# Reading an antibody interface with YjcQ, side chain by side chain

Our target was the YjcQ protein of Flavonifractor plautii, or possibly one domain of it: MEEYLNVYRCFYRVVGQLVARREFLTYQRQTSNSKAYEIAPARSVKELLEEQPLEQAQNMLQVWAAAGLVEAEPEIVVNTTVQGRTVRAIRFQRAAVSLVKDFIY

The starting binder was this antibody Fv: VH: EVQLEQSGAELMKPGASVKISCKATGYTIKDGGIEWIKQRPGHSLEWIGEIHLFIDKEYYNEKVKGKVTFTADASSNTAYMQLSSLTSEDSAVYYCARFGNRESYWGQGTTLTVSS VL: DIELTQSPATLSVTPGDSVSLSCRASQSVSDFLHWYQQKSHESPRLLIKYASQSVSGIPSRFSGSGSGTDFTLSINSVETEDFGVYFCQQTSQLPLTFGGGTKLDIK

Predicted structure:
């Protein structure tokens, strides 16, 4: 059984649900030559991970970060501002979210 | 060449149940989602909900809670919507659709008439 | 639920006129607003996606503008095949919702 097949399936199932639930947030545009991302509430991501039959949510987030699927600098879970409110959020690589959107839609 | 082909018109009595089908060609419903929309004459288009086979989830409009059930058969590439306890307010044209990130596809519609 | 209010309900025009159709959202939908055309006895057809983005196969006389709560569909030089009903749709949050429609009639 290949571990990264399970990681990939888990990523698609979790991100797919965030997409279907419309939970990716509008955020202040961050101008960077090297990075673009979409953000989701950390609570939602962790809850969806806990519903998966795989490893614990904390381990999977670290695996995704190591694979470059989520931003880890300075931390995986960051405070960000959405519509004037601070939200604890996880930043997903935009290209990876786009692949999931194209897959499920 | 994505196409959604729906089952034919239905004439039903109040209290009955009906199942409307939506067969997809040009993509695999296991990978994508199917939306269901209601259109009554003289009323707005109403989103009923969506089914996503890959993520194994259905999302329903709260207004149809308990009335509508979505199912699908991956082997025939067909999605289904079942309506129960029919009333005259269920008389409408029902569409299935695929609201893709880039394009939108709609079935031809299924007319449901509920009368005594 | 996000309510979309379209105005006017009916618009009568002569072919060649340019028109604007309004859609207002009860709360911000960012640019997650799409425009459809529906002709008699047909399924809706997507005209404009994400407020202002063109759709392949749609004549260039159709254009969209706006963001947040106020959106406009513009038709430059209306043609006889353009009459029908026009709907806006938001996909910013569940449940997805549609406007009540604007009927475009030929005078």

The site had two parts. One was a helical stretch from Arg9 to Arg21, followed by Arg22 in a loop. The other was the target's tail, Lys101 to Tyr105. At the start, CDR-H2 lay along the helix, all three heavy-chain CDRs met the tail, and CDR-L3 reached Arg21 and Arg22.

Binder residues carry H: or L: for the heavy or light chain, and target residues have no prefix. Numbering runs sequentially along each chain, without an antibody scheme. Every structure and binding effect here was predicted by computer, and none was measured.

## CDR-H2 along the helix

We began with H:Phe54→Ile, which ranked lower than the starting design. The phenylalanine had rested against Tyr12, Arg13 and Phe103, bridging helix and tail, while its backbone hydrogen-bonded to Arg13. Isoleucine could not be placed reliably. Perhaps a short, branched chain was a poor substitute for a flat ring there.

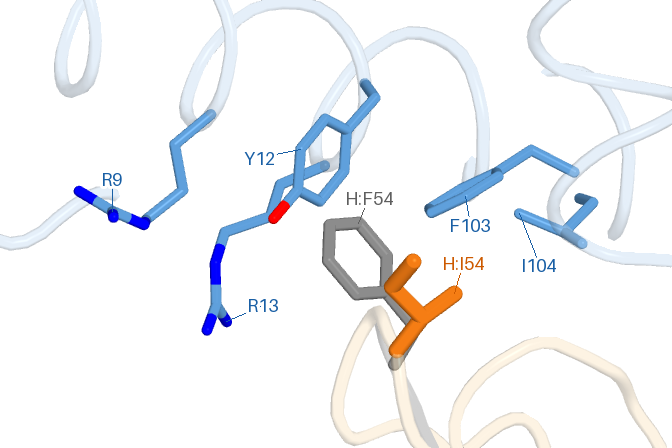
H:Phe54→Ile near Tyr12, Arg13 and Phe103, with the old side chain in gray, the new one in orange and target residues in blue. Here and below, any dashes link polar atoms that lie close in one sampled model; the text follows the consensus of the predictions, so the two can differ.

H:Lys57→Thr was predicted to be harmful. Lysine had leaned on Gln17, and the position of threonine was uncertain. It may simply have lacked the reach.

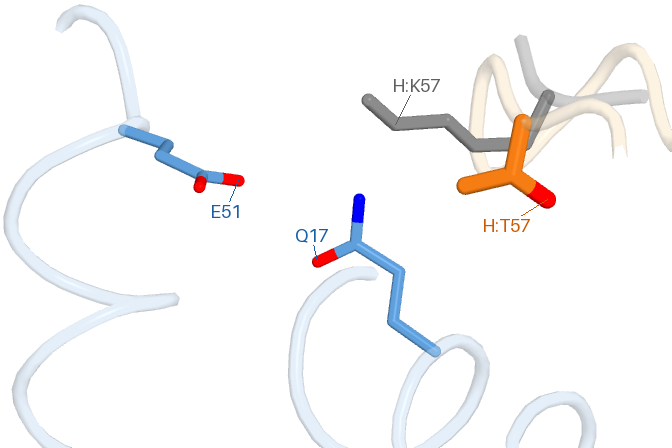
H:Lys57→Thr beside Gln17 and Glu51.

With H:Lys57→Tyr, predicted affinity was higher, and this became the running best. Tyrosine kept the Gln17 contact and extended to Ala20 and Arg21. The backbones of H:Ile55 and H:Asp56 gained hydrogen bonds to Gln17, although H:Glu50 and H:His52 lost theirs to Tyr105. A broad ring probably covered the helix better, and removing a positive charge near Arg21 may also have helped.

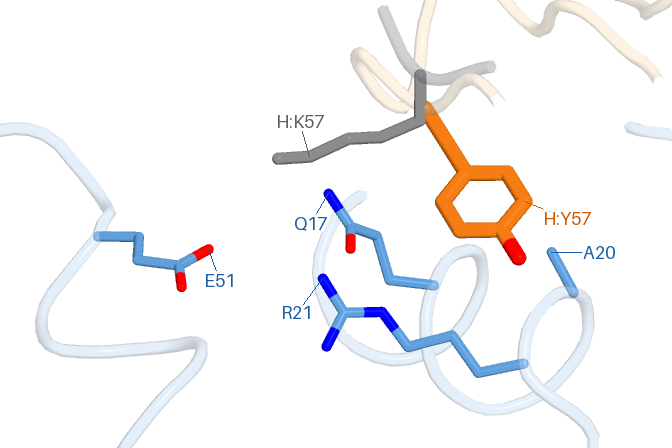
H:Lys57→Tyr with Gln17, Ala20 and Arg21.

## CDR-L3 and the heavy-chain contacts

L:Ser30→Arg + L:Leu94→Arg ranked far below the running best. The serine had made no lasting contact, but the leucine had lain against Arg21 and Arg22. Neither new arginine had a dependable placement. Repulsion from those target arginines was plausible, though the trial could not separate the swaps.

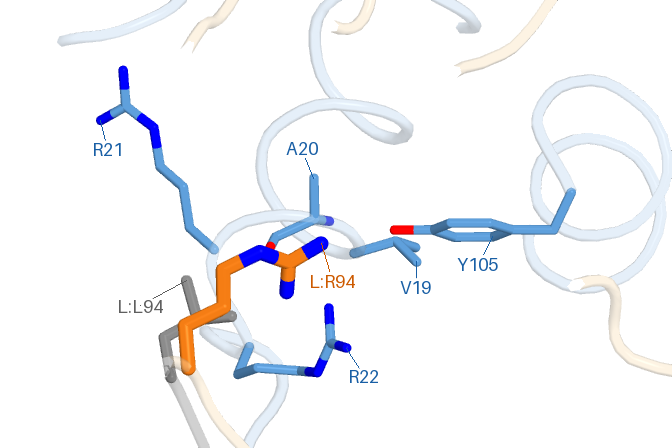
L:Leu94→Arg near Arg21 and Arg22, with the variant laid onto the earlier design's pose.

H:Glu35→Leu + H:Phe54→Trp was computed to be unfavorable. Position 35 lost a marginal contact with Tyr105. Tryptophan kept everything phenylalanine had in the running best, including contact with Arg9, but H:Asp31 came away from Phe103. The larger ring may have crowded its neighbors, or losing the glutamate may have been the cost.

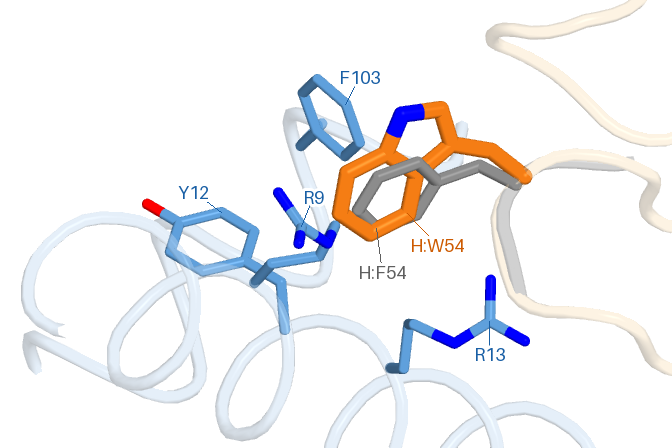
H:Phe54→Trp among Arg9, Tyr12, Arg13 and Phe103.

The pair H:Ile55→Thr + L:Ser92→Arg was expected to give a much weaker binder. Isoleucine had fitted against Arg13, Gly16, Gln17 and Ile104, whereas the serine had only grazed Arg22. Neither replacement could be located with confidence. A polar group in a close nonpolar fit and a positive charge beside Arg22 were both suspects.

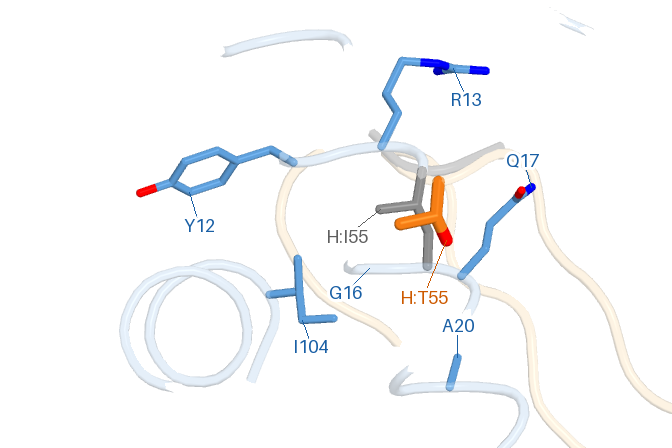
H:Ile55→Thr near Arg13, Gly16, Gln17 and Ile104.

H:Asp56→Val + L:Thr91→Ile was predicted to be harmless, with no gain either, so the running best stayed. These positions hydrogen-bonded to Gln17 and Arg22, respectively, through their backbones. Both bonds survived, which made sense, since a new side chain leaves those atoms available.

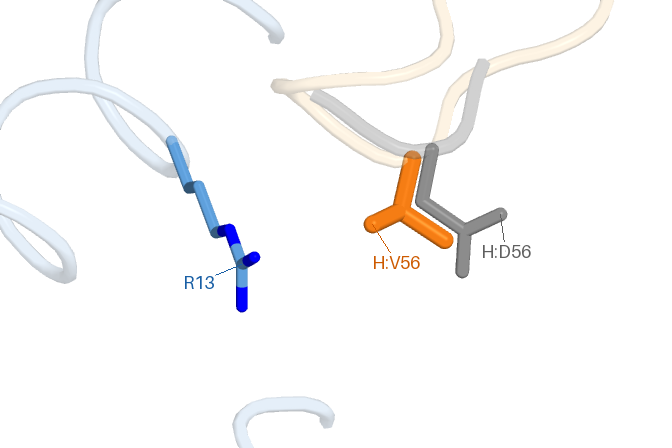
H:Asp56→Val near Arg13.

For H:Arg98→Tyr + L:Leu94→Phe, predicted affinity was much lower. The arginine had rested on Tyr105, and the leucine on Arg21 and Arg22. The model settled on no clear position for either ring. Rigid aromatics may have fitted poorly where more flexible chains had sat, but either swap could have been responsible.

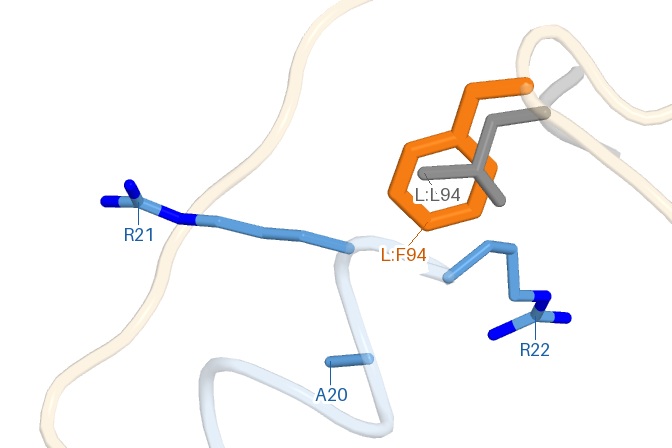
L:Leu94→Phe beside Ala20, Arg21 and Arg22.

## Where the helix meets the tail

H:Tyr57→Phe + H:Asn101→Tyr ranked about level with the running best and was not kept. Phenylalanine still covered Gln17, Ala20 and Arg21, suggesting that the ring mattered more than the hydroxyl. Position 101 traded a hydrogen bond to Asp102 for a faint contact with Tyr105.

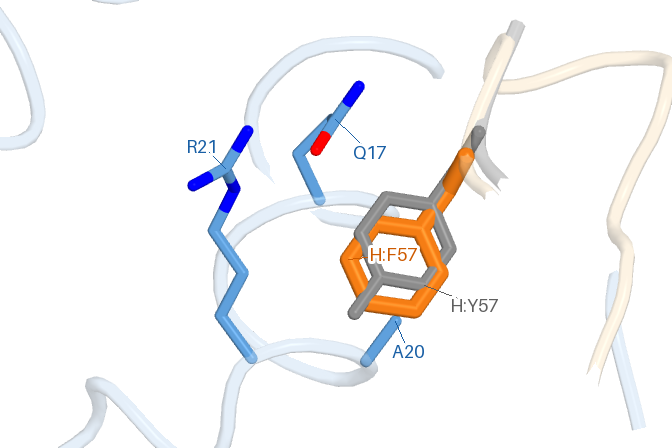
H:Tyr57→Phe against Gln17, Ala20 and Arg21.

H:Ile55→Val, a swap that removed just one carbon, was computed to be unfavorable. Valine retained Gly16 and Gln17 but no longer reached Arg13 or Ile104. Next door, H:Phe54 lost Arg9, and H:Asp56 lost its bond to Gln17. That carbon apparently helped seat the whole loop.

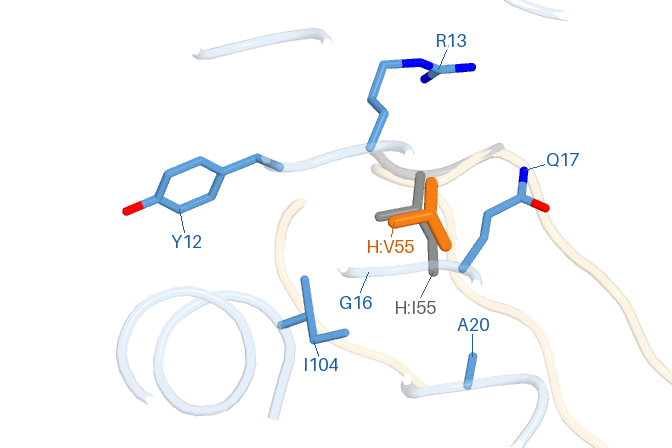
H:Ile55→Val near Arg13, Gly16, Gln17 and Ile104.

H:Gly32→Lys + L:Leu96→Phe ranked far higher, and both swaps were carried into the new running best. Glycine had hardly met the tail. Lysine lay along Phe103, Ile104 and Tyr105 and hydrogen-bonded to the backbone of Asp102 and Phe103. Its build suited the job, with a long hydrocarbon stem for packing and an amino tip for backbone carbonyls. H:Glu50 also regained its bond to Tyr105, and H:His52 bonded to the Ile104 backbone.

On the light chain, phenylalanine pressed against Arg22, which leucine had only brushed, while L:Leu94 lost that contact. This trial alone could not apportion the credit.

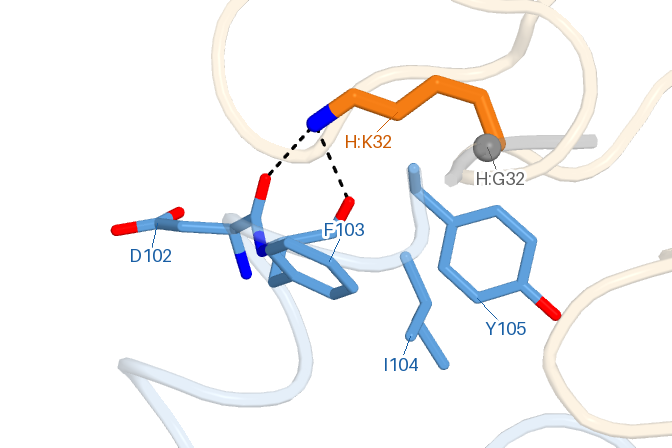
H:Gly32→Lys alongside Asp102, Phe103, Ile104 and Tyr105.

H:Ile55→Tyr was predicted to be very harmful. Isoleucine had sat against Gly16 and Gln17, and tyrosine found no well-defined position. Glycine lets a partner come very close to a helix, so there was probably too little room for a ring. Together with the valine result, this suggested a narrow size preference.

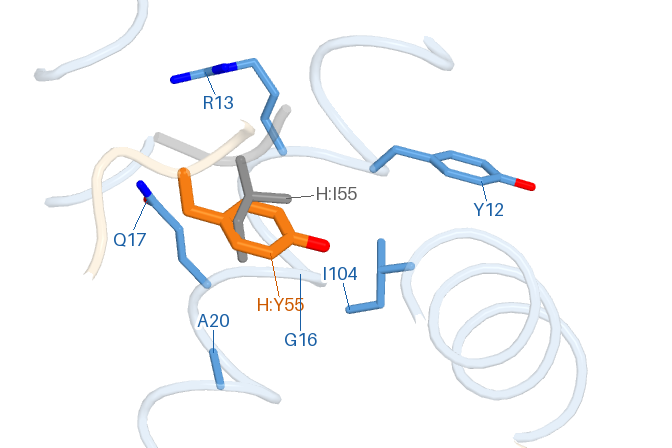
H:Ile55→Tyr near Gly16, Gln17 and Ile104.

After H:Phe54→Gln + H:Gly100→Tyr, predicted affinity was far lower. Glutamine kept only Tyr12, giving up Arg9, Arg13 and Phe103. The new tyrosine packed against Tyr105, which glycine had scarcely reached, but H:Glu50 lost its hold on that residue and H:Asp31 left Phe103. Both the missing ring and the added one could have contributed.

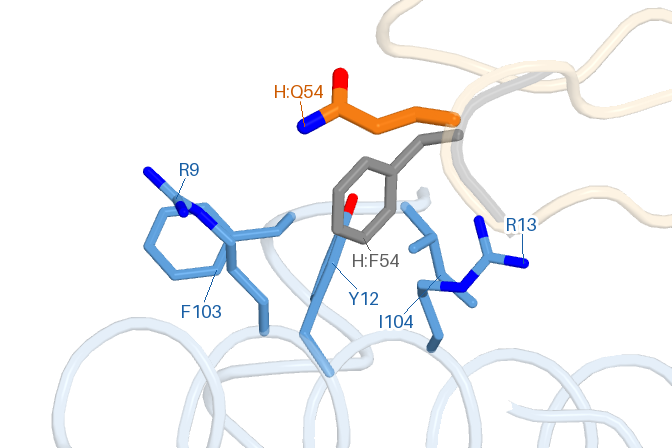
H:Phe54→Gln with Arg9, Tyr12, Arg13 and Phe103.

## Around Arg22

L:Ser92→Gly left the ranking essentially unchanged and was not adopted. Both residues stayed at the fringe of Arg22, so the hydroxyl seemed dispensable. The salt bridge from H:Arg102 to Asp102 disappeared without an evident penalty.

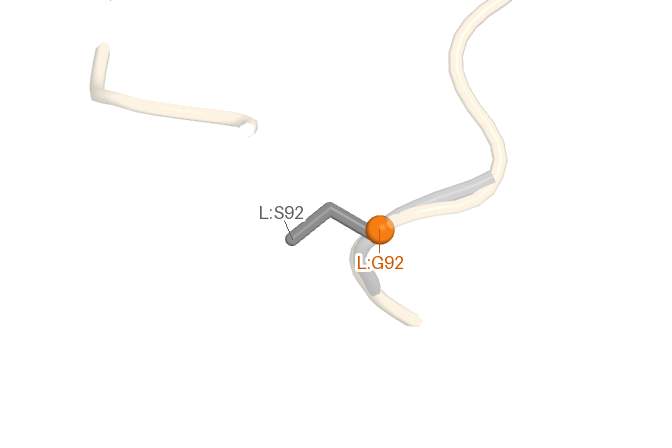
L:Ser92→Gly, with no target residue close enough to be drawn.

The reversal L:Phe96→Leu was computed to be neutral, and the running best kept its phenylalanine. Leucine largely let go of Arg22, but L:Leu94 resumed packing there, perhaps compensating. This isolated half of the earlier pair and pointed to H:Lys32 as the main source of its gain.

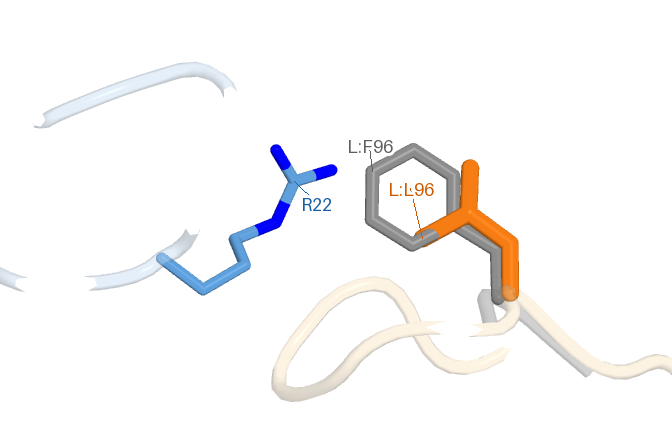
L:Phe96→Leu beside Arg22.

## Across the heavy-chain face

H:Phe54→Glu was expected to make a weaker binder. Although Arg9 and Arg13 were nearby, glutamate formed no salt bridge. It retained Tyr12 and the backbone bond to Arg13 but lost the ring's other packing, and H:Glu50 lost its bond to Tyr105. Opposite charge seemed unable to replace a well-fitted aromatic surface.

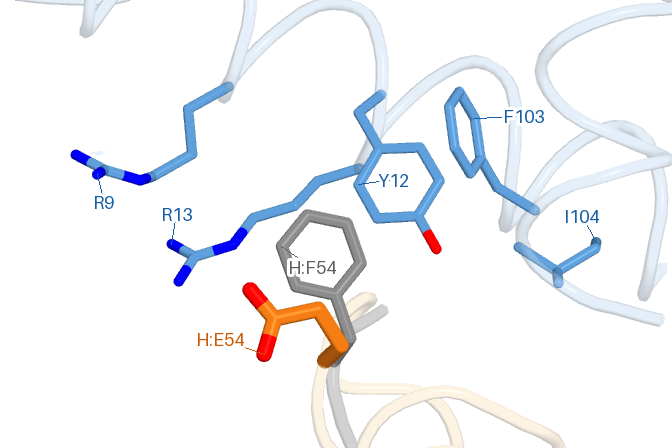
H:Phe54→Glu among Arg9, Tyr12, Arg13 and Phe103.

Predicted affinity barely moved with H:Tyr57→Trp + L:Ser92→His, so neither swap was kept. Tryptophan covered Gln17, Ala20 and Arg21, though without the hydrogen bond tyrosine had by then made to the Ala20 backbone. Histidine, like serine, only skirted Arg22. Position 57 appeared to accept several kinds of ring.

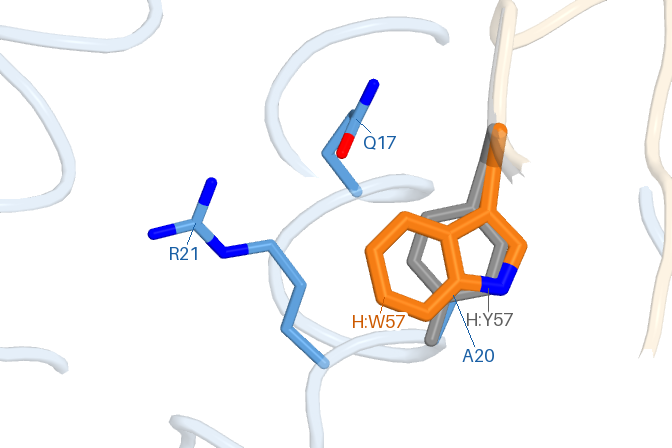
H:Tyr57→Trp against Gln17, Ala20 and Arg21.

H:Lys32→Gly + L:Thr91→Val ranked lower. Valine preserved the backbone bond to Arg22, but glycine had no lasting contact with the tail. H:Gly33 also lost its backbone bond to Ile104, and H:Glu50 came off Tyr105. Since position 91 had earlier seemed to tolerate isoleucine, losing the lysine was the likelier cause.

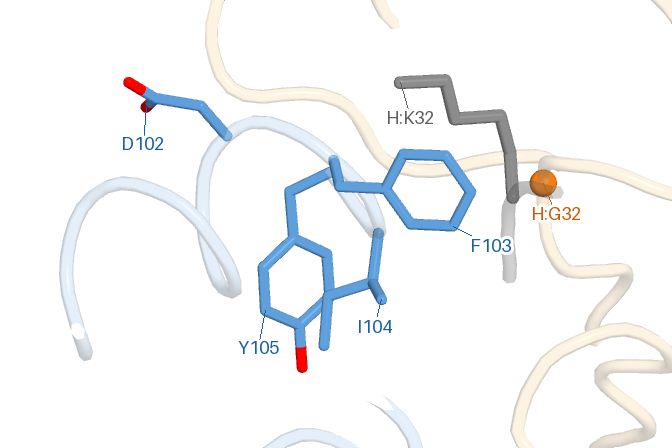
H:Lys32→Gly near Asp102, Phe103, Ile104 and Tyr105.

## The whole interface

The best design overall carried H:Gly32→Lys + H:Lys57→Tyr + L:Leu96→Phe. It ranked far above the start, and its interface was predicted with confidence.

Its sequence was: VH: EVQLEQSGAELMKPGASVKISCKATGYTIKDKGIEWIKQRPGHSLEWIGEIHLFIDYEYYNEKVKGKVTFTADASSNTAYMQLSSLTSEDSAVYYCARFGNRESYWGQGTTLTVSS VL: DIELTQSPATLSVTPGDSVSLSCRASQSVSDFLHWYQQKSHESPRLLIKYASQSVSGIPSRFSGSGSGTDFTLSINSVETEDFGVYFCQQTSQLPFTFGGGTKLDIK

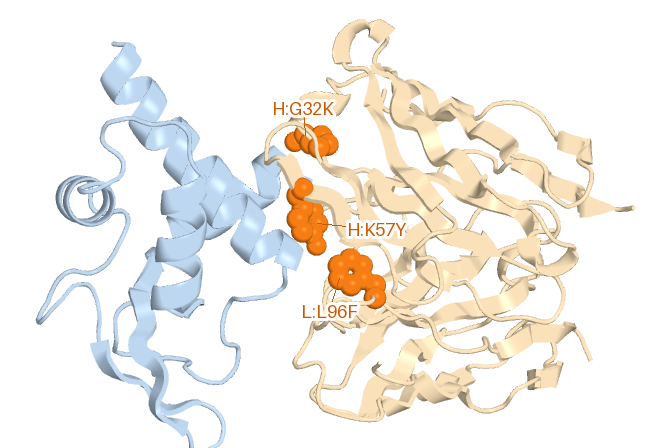
The final complex, with the target in pale blue, the binder in pale orange and the side chains that differ from the start as orange spheres.

So what did this target want? At the tail, the predictions favored lysine at H:32, long enough to lie along Phe103 to Tyr105 and able to donate hydrogen bonds to the backbone. H:Gly33, H:Glu50, H:His52 and H:Arg98 completed that grip. Along the helix, they favored phenylalanine at H:54 between Tyr12, Arg13 and Phe103, isoleucine at H:55 against Gly16, and an aromatic ring at H:57 over Gln17, Ala20 and Arg21. There was more freedom at H:56 and L:91, which bonded through their backbones, and L:96 accepted leucine or phenylalanine.

The predictions argued against giving up the ring at H:54, shrinking or enlarging H:55, and putting a short side chain at H:57. With less certainty, because the swaps came in pairs, they also argued against replacing H:Arg98 or L:Leu94 and against adding arginines near Arg21 and Arg22.